Replacements in an antibody Fv against a bacterial DUF4440 domain-containing protein

The binder covered a patch of the DUF4440 domain-containing protein made mostly of loops, bordered by helix ends and a short piece of strand. The patch offered small hydrophobic side chains, glycines with exposed backbone, an aspartate and a lysine.

Target sequence: MKYLLTIVMLSCLHVAVAQTKDEAAVGRAVESLRKAMIAADKAELSRLTAEKLSYGHSSGKVEDKAAFIQSLVSGQSDFVTIDLTDQTIAVTGGTAIVRHTLSAKSNDGGKPGTVHLHIMLAWSKEGGQWKLAGRQAVKIPQQ

Starting Fv: VH: QVQLQHSGGGLEQPGGSLRISCAASGFTVREHWMSWVRQAPGKGLQWVSTISKAGGGTHYADSVRGRFTVSRDTSKNMVYLQMNSLRVEDTALYYCVKDYHAFDFWGQGTLVTVSS VL: DIQMTQSPATLSVSPGETVTLSCRASQSISEYLAWYRHKAGQAPMILVSGASTRASGAPARFSGSGYGTEFTLTITSLQSEDFAVYYCLQYNNISRTFGQGTKVEVK

Here is the predicted structure of the unmutated complex.
């Protein structure tokens, strides 16, 4: 009984350590994406996203990788700040689901505004790198 | 302290070309939308051109579209306006402006005179 | 392009007076309206953005209001530096347009 519980506890510790490494890597990828979106950094946005990216806006508009990057580079979409809160990361094998609240100052088309969104990100591990495969935003009602 | 330093103004003939420039300090051009606004003698203010934060969005007033090109050099923290096929009506004091919540900070301007 | 019409064209007033300047848009621009003071020999200074938000560094005597097509700038207790030309700007469209200006001059 005591030796079986000790073995089970050690096995749970090893699983928790492995999960923590993947969660940390996905967390770093999310932070890199946040910075790249603010900077509209074409090279970094391309590096962080899968070739078949599906990027969903709260309006219901869906962009592929090329359109997503061009929207930021052109200034059609423009994030001045991005604050991410209430983040959760769930890793299952080579897939990660991230959820967070996004609060941002925007300047879309030179027109300042604010947004508050609930975001789901789907990340896929490709060649040892976490790449964004999907994103969907929904609006958060303001009181 | 935010500053916008102008250079490159002067006298040109109709049909000529001129490049005016603006050196920014106290902020990074890479992180901001930048615009050009002009005022002809005895006239009001007129928006001329805008460049987006990433530089991929360039926009022009109808009166200058196809003749003027806005650009930037983020390594030098500079904004440029290349003015081709100049006309007498392009004579104005040209302002470089930081463009957030409208035109929130202005340079002192550079004079461009187009006359034969 | 959106046409911006300012009134009056010229306003003759004494220091210490309170004045209201008007700006009308040819179509709705929501709150995307800014006001500028332009003194001779100086760069324009932003006073108000978002129709009613006083810009950082703008004196408290300036206040803006309006939404859609009708906008006002109120200047309480005019100071010597307030005798200048005032412009409104719409930035609802990337193709920005200024009003023609209102000159505020000493009586």
């Amino acid at each position: 009984m005591k030796y079986l519980l000790t073995i089970v506890m050690l096995s749970c510790l090893h699983v928790a350590v492995a999960q923590t490494k993947d969660e940390a890597a996905v967390g770093r990828a999310v932070e890199s994406l946040r910075k790249a979106m603010i900077a509209a950094d074409k090279a970094e946005l391309s590096r962080l996203t899968a070739e078949k990216l599906s990027y969903g806006h709260s309006s219901g508009k869906v962009e592929d990788k090329a359109a997503f990057i061009q929207s930021l580079v052109s200034g059609q979409s423009d994030f001045v700040t991005i604050d991410l809160t209430d983040q959760t990361i769930a890793v299952t094998g080579g897939t990660a689901i991230v959820r967070h609240t996004l609060s941002a100052k925007s300047n879309d088309g030179g027109k300042p505004g604010t947004v508050h969104l609930h975001i789901m990100l789907a990340w896929s591990k490709e060649g040892g790198q976490w790449k964004l495969a999907g994103r969907q935003a929904v609006k958060i009602p303001q009181q | 302290q935010v500053q916008l330093q102008h250079s490159g103004g002067g006298l040109e003939q109709p049909g000529g070309s001129l490049r005016i420039s603006c050196a920014a300090s106290g902020f990074t051009v890479r992180e901001h939308w930048m615009s050009w606004v002009r005022q002809a003698p005895g006239k009001g203010l007129q928006w001329v051109s805008t460049i987006s934060k990433a530089g991929g969005g360039t926009h022009y007033a109808d009166s200058v579209r196809g003749r003027f090109t806005v650009s930037r050099d983020t390594s030098k923290n500079m904004v440029y306006l290349q003015m081709n096929s100049l006309r007498v009506e392009d004579t104005a004091l040209y302002y470089c402006v930081k463009d957030y919540h409208a035109f929130d900070f202005w340079g002192q301007g550079t004079l461009v005179t187009v006359s034969s | 392009d959106i046409q911006m019409t300012q009134s009056p064209a010229t306003l003759s007033v004494s220091p210490g007076e309170t004045v209201t300047l008007s700006c009308r848009a040819s179509q709705s621009i929501s709150e995307y309206l800014a006001w500028y003071r332009h003194k001779a020999g100086q760069a324009p200074m932003i006073l108000v953005s978002g129709a009613s938000t006083r810009a950082s560094g703008a004196p408290a005597r300036f206040s803006g209001s309006g939404y859609g097509t009708e906008f006002t700038l109120t200047i309480t207790s005019l100071q010597s530096e307030d005798f200048a030309v005032y412009y409104c700007l719409q930035y609802n469209n990337i193709s920005r347009t200024f009003g023609q200006g209102t000159k505020v001059e000493v009586k």

All structures and outcomes here were computed rather than measured, and each effect came from comparing how a structure prediction model scored the interfaces. Numbering runs sequentially along each chain and follows no antibody scheme. Binder residues carry the label VH or VL, and unlabelled residues belong to the target.

In the starting model, VH W33 lay against G75, D78, G109 and G110 and hydrogen-bonded to D78. VH K53 formed a salt bridge with D78 and hydrogen bonds to the backbone of I38 and F79, while VH A54 touched A40 and V73. CDR-H3 and the VL loops gathered around the stretch from N107 to P112. Each trial was built on, and compared with, the best design up to that point, called the reference.

1. VL Y32N was strongly disfavored by the calculation. The tyrosine, in CDR-L1, had rested against K111, and an aromatic ring suits the long aliphatic stem of a lysine. Asparagine offers much less surface, which may have mattered in this starting background. The variant could not be placed reliably on the target, so its contacts were unknown, and the starting design remained the reference.

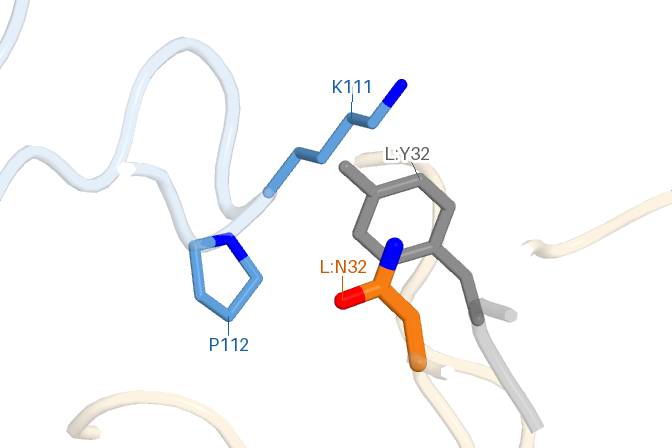
VL Y32N is shown near target K111 and P112, with the old side chain in gray, the new one in orange and target residues in blue. Only one of the repeated predictions is pictured each time, with dashes for its possible hydrogen bonds; the text follows the consensus of the predictions, so the two can differ.

2. With VH D99N/Y100L and VL N92A, predicted affinity fell sharply. VH Y100, in CDR-H3, had contacted V80, N107 and P112, whereas VH D99 had only grazed N107 and VL N92 had only grazed K111. Losing the broad ring was a plausible cause, but a charge and a polar amide disappeared with it. No dependable binding mode emerged to help separate them, and all were discarded.

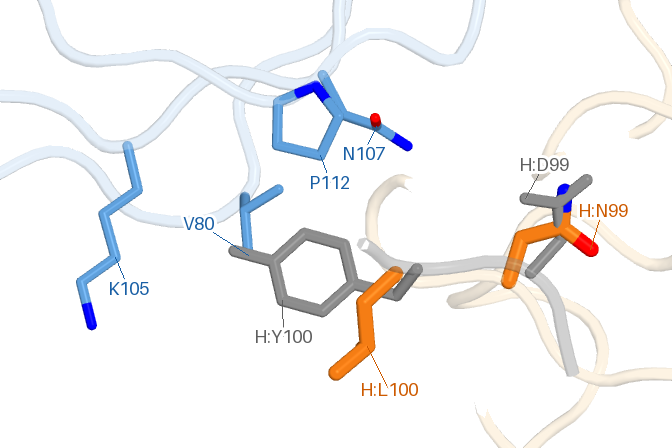
VH D99N/Y100L is overlaid on the reference pose, with target V80, K105, N107 and P112.

3. VH S52R was expected to be a much weaker binder. The serine sat in CDR-H2, in light contact with V73, S74 and G75. A long, charged arginine probably found too little room so near the target's backbone, although the modelled complex was too uncertain to show this. Serine stayed.

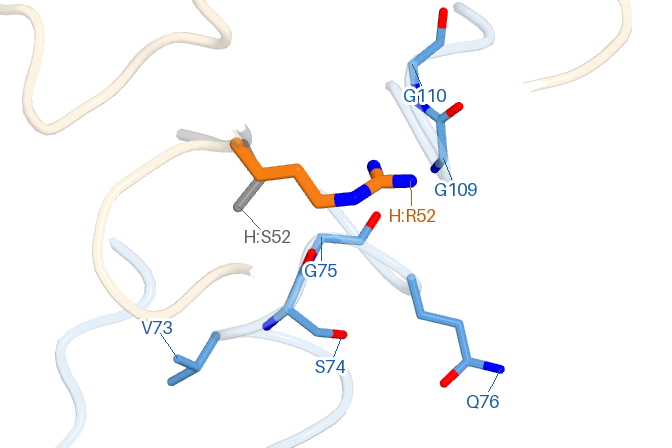
VH S52R is superimposed on the reference pose beside target V73, S74, G75, Q76, G109 and G110.

4. The combination VH R30H/W33N/A54E greatly reduced predicted binding. VH R30 had made no consistent contact, but VH W33, in CDR-H1, had spanned the glycine-rich loops and bonded to D78. Asparagine could hardly cover the same area, and glutamate put a charge where VH A54 had met the nonpolar A40 and V73. Either might have done the damage. With no trustworthy pose to examine, the cause stayed open, and the reference was unchanged.

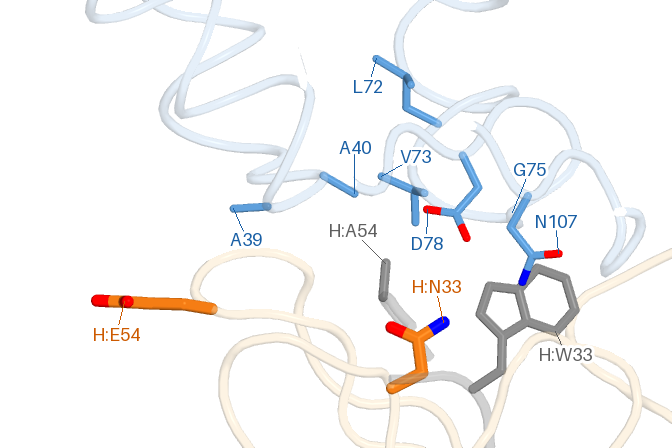
VH W33N/A54E is shown with target A39, A40, L72, V73, G75, D78 and N107.

5. VL Y32D proved far inferior by the score. An aspartate could in principle have paired with K111, but the model found no convincing arrangement of the complex. Together with trial 1, this suggested that in the starting design a short polar side chain, charged or not, could not stand in for the ring lying against that lysine. The replacement was dropped.

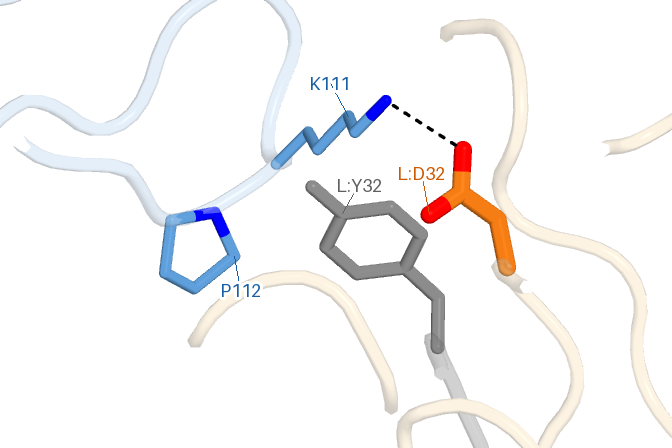
VL Y32D is shown next to target K111 and P112.

6. Predicted binding improved with VL S30E. The serine, also in CDR-L1, had no persistent contact with the target. The longer glutamate just reached K111, and VL N92 gained a hydrogen bond to the same lysine. A negative charge at the rim may have helped to position K111 without sacrificing the neighbouring tyrosine. This design became the reference.

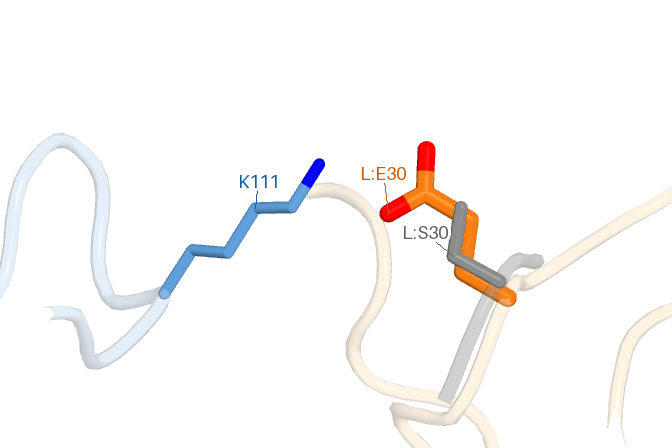
VL S30E is shown with target K111.

7. For VH K53R/G56L with VL Y32N, predicted affinity rose. VH R53 kept the salt bridge to D78 and the bonds to the I38 and F79 backbone, and it also lay against D78 and V80, as suits a broad, flat guanidinium group. VH G56 had skimmed V73 and S74, whereas the leucine settled on A40. New hydrogen bonds joined the backbones of VH G57 and V73, VH H59 to the backbone of S74, and VH W33 to that of N107. In exchange, packing was lost between VH W33 and D78, VH A54 and V73, and VH Y100 and V80. VL N32 only brushed K111, so the replacement that fared badly in trial 1 was tolerated in this company. This trial alone could not apportion credit, and all three replacements were carried forward.

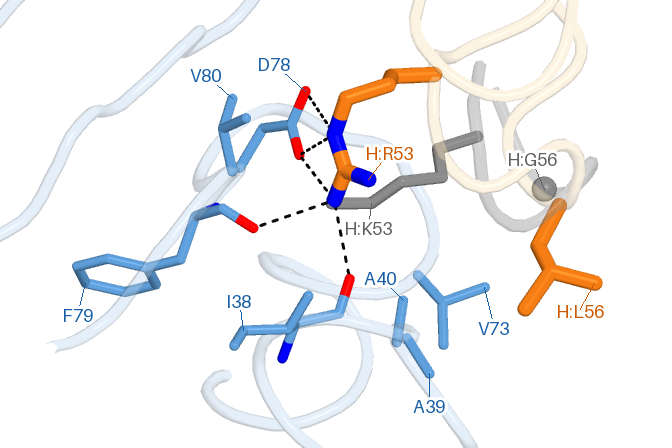
VH K53R/G56L is shown among target I38, A39, A40, V73, D78, F79 and V80.

8. The calculation heavily disfavored VH L56F/G57T/Y100T. In the reference, VH L56 touched A40, the backbone of VH G57 bonded to V73, and VH Y100 covered P112. A branched threonine might have restricted the backbone shape that glycine allowed, and the other threonine removed a ring well suited to proline. The variant had no credible placement, so no single replacement could be blamed, and none was retained.

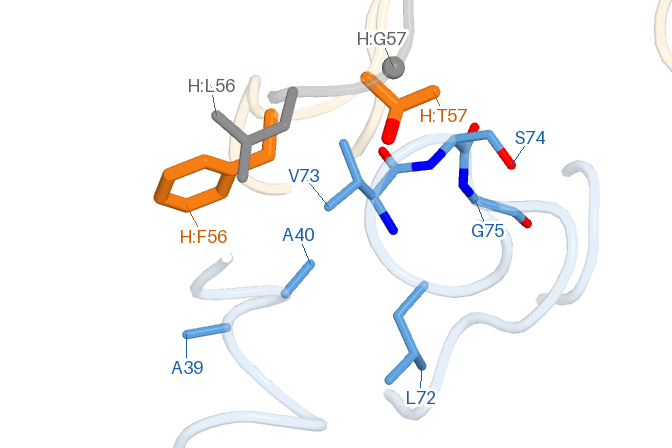
VH L56F/G57T is overlaid on the reference pose, with target A39, A40, L72, V73, S74 and G75.

9. VH R53K was far inferior by the score. Lysine preserved the positive charge, yet the complex was no longer modelled with confidence. Because this replacement came alone, it showed that the reference depended on the arginine, presumably for its shape and wider hydrogen-bonding reach between I38, D78, F79 and V80. Arginine was kept.

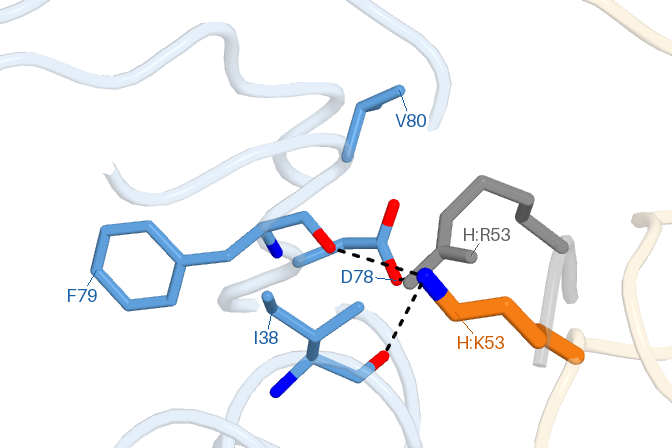
VH R53K is shown with target I38, D78, F79 and V80.

10. VH L56F with VL Y91K was expected to be a stronger binder. Phenylalanine rested on A40, as leucine had. In CDR-L3, VL Y91 had by then been lying against K111, whereas the new lysine ran along G110 and hydrogen-bonded to its backbone, a natural role for an amine near an exposed carbonyl. VH W33 lost its bond to N107, and VH H101 its contact with P112. The gain could have come from either replacement, but VH F56 was evidently acceptable without the threonines of trial 8. Both replacements entered the reference.

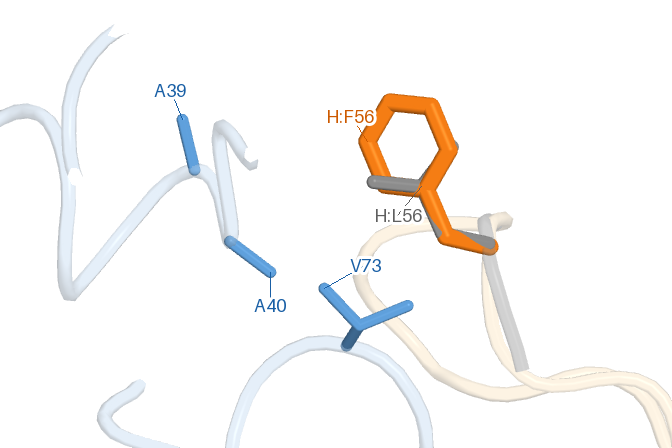
VH L56F is shown beside target A39, A40 and V73.

11. In this background, VH R53K made predicted affinity fall steeply. The lysine retained the D78 salt bridge and the bonds to I38 and F79, but lacked the arginine's packing against D78 and V80. VH F56 moved from A40 to V73, and the hydrogen bonds from VH G57 and VH H59 vanished. Renewed contacts of VH W33 with D78 and VH A54 with V73 did not compensate. The arginine therefore seemed to hold the rest of CDR-H2 in register, and it stayed.

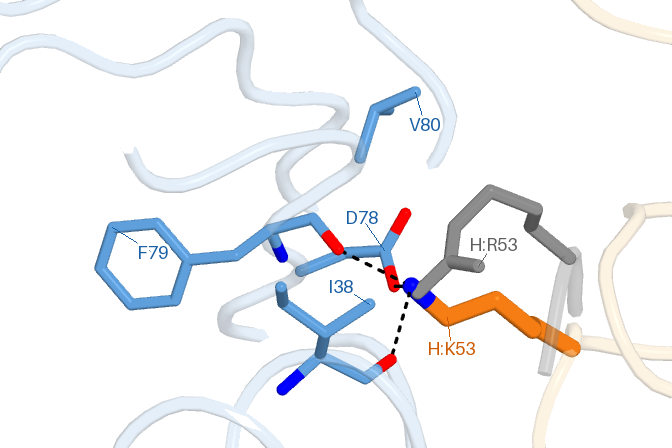
Target I38, D78, F79 and V80 are drawn around VH R53K.

12. VL N32Y left predicted binding essentially unchanged. The restored ring lay against K111, which asparagine had scarcely reached, while VL K91 lost its packing against G110. These changes may have offset each other, or the remodelled interface may no longer have needed the ring. The reference kept VL N32.

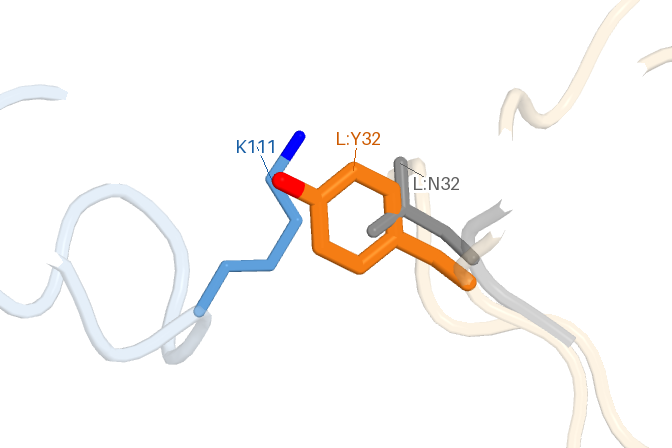
VL N32Y is shown near target K111.

13. Predicted binding was much reduced by VH W33Y with VL K91D/I94M. The tyrosine kept the tryptophan's contacts, added packing against D78 and N107, and bonded to the backbone of G75 and N107. VL D91 gave up the lysine's hold on G110 and bonded to K111 through its own backbone, while VL M94 touched G109 but no longer Q76. VH H101 gained contacts with G110 and P112, and VL N32 bonded to K111 as VL N92 let go. The contacts did not readily explain so large a drop, though an acid near the G110 carbonyl may have contributed. The set was rejected.

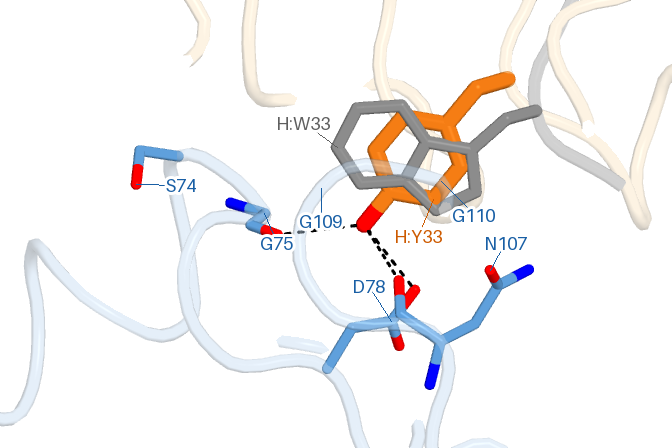
VH W33Y is shown with target S74, G75, D78, N107, G109 and G110.

14. VH R53K/F56G with VL K91Y was expected to be a far weaker binder. The pose shifted, and VH K53 again kept its polar contacts without the arginine's packing. VH G56 lost A40 and bonded to the V73 backbone in place of VH G57, VH H59 left S74, and VL Y91 lay on P112 instead of G110. VH R30 gained bonds to the backbone of A39 and A40, and VH W33 regained packing against D78. Since VH R53K alone had been so costly, the other reversions could not be judged separately. The reference stood.

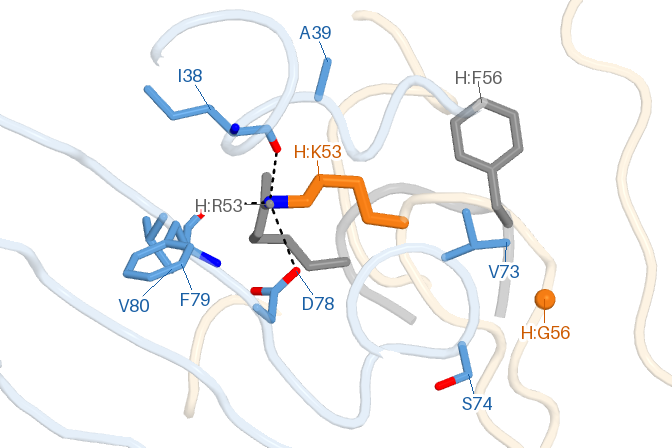
VH R53K/F56G is shown with target I38, A39, V73, S74, D78, F79 and V80.

The best design overall came from trial 10 and differed from the start by VH K53R/G56F and VL S30E/Y32N/Y91K. Its interface was modelled with confidence, and its predicted binding was greatly improved over the starting design.

Final Fv: VH: QVQLQHSGGGLEQPGGSLRISCAASGFTVREHWMSWVRQAPGKGLQWVSTISRAGFGTHYADSVRGRFTVSRDTSKNMVYLQMNSLRVEDTALYYCVKDYHAFDFWGQGTLVTVSS VL: DIQMTQSPATLSVSPGETVTLSCRASQSIEENLAWYRHKAGQAPMILVSGASTRASGAPARFSGSGYGTEFTLTITSLQSEDFAVYYCLQKNNISRTFGQGTKVEVK

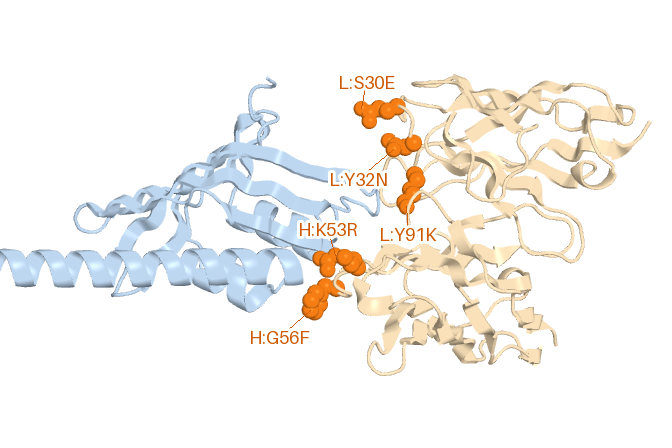
The whole final complex is shown with the target in pale blue, the binder in pale orange and side chains that differ from the start as orange spheres.

Against this target, the predictions most clearly favored arginine at VH 53, pairing with D78, bonding to the I38 and F79 backbone and lying against V80. Beside it, the better designs had a large hydrophobic residue at VH 56 on A40, with VH G57 and VH H59 bonding to the backbone of V73 and S74. They kept VH W33 across the glycine-rich loops and VH Y100 on P112, although neither was replaced alone.

On the VL side, the predictions favored a glutamate at VL 30 near K111. The best design also held the G109 to K111 loop with VL K91, VL N92 and VL R96, while VL I94 touched Q76 and G109. The replacements to avoid, by these calculations, were arginine at VH 52, a return to lysine at VH 53, and a short polar residue at VL 32 before the rest of the interface had been reinforced.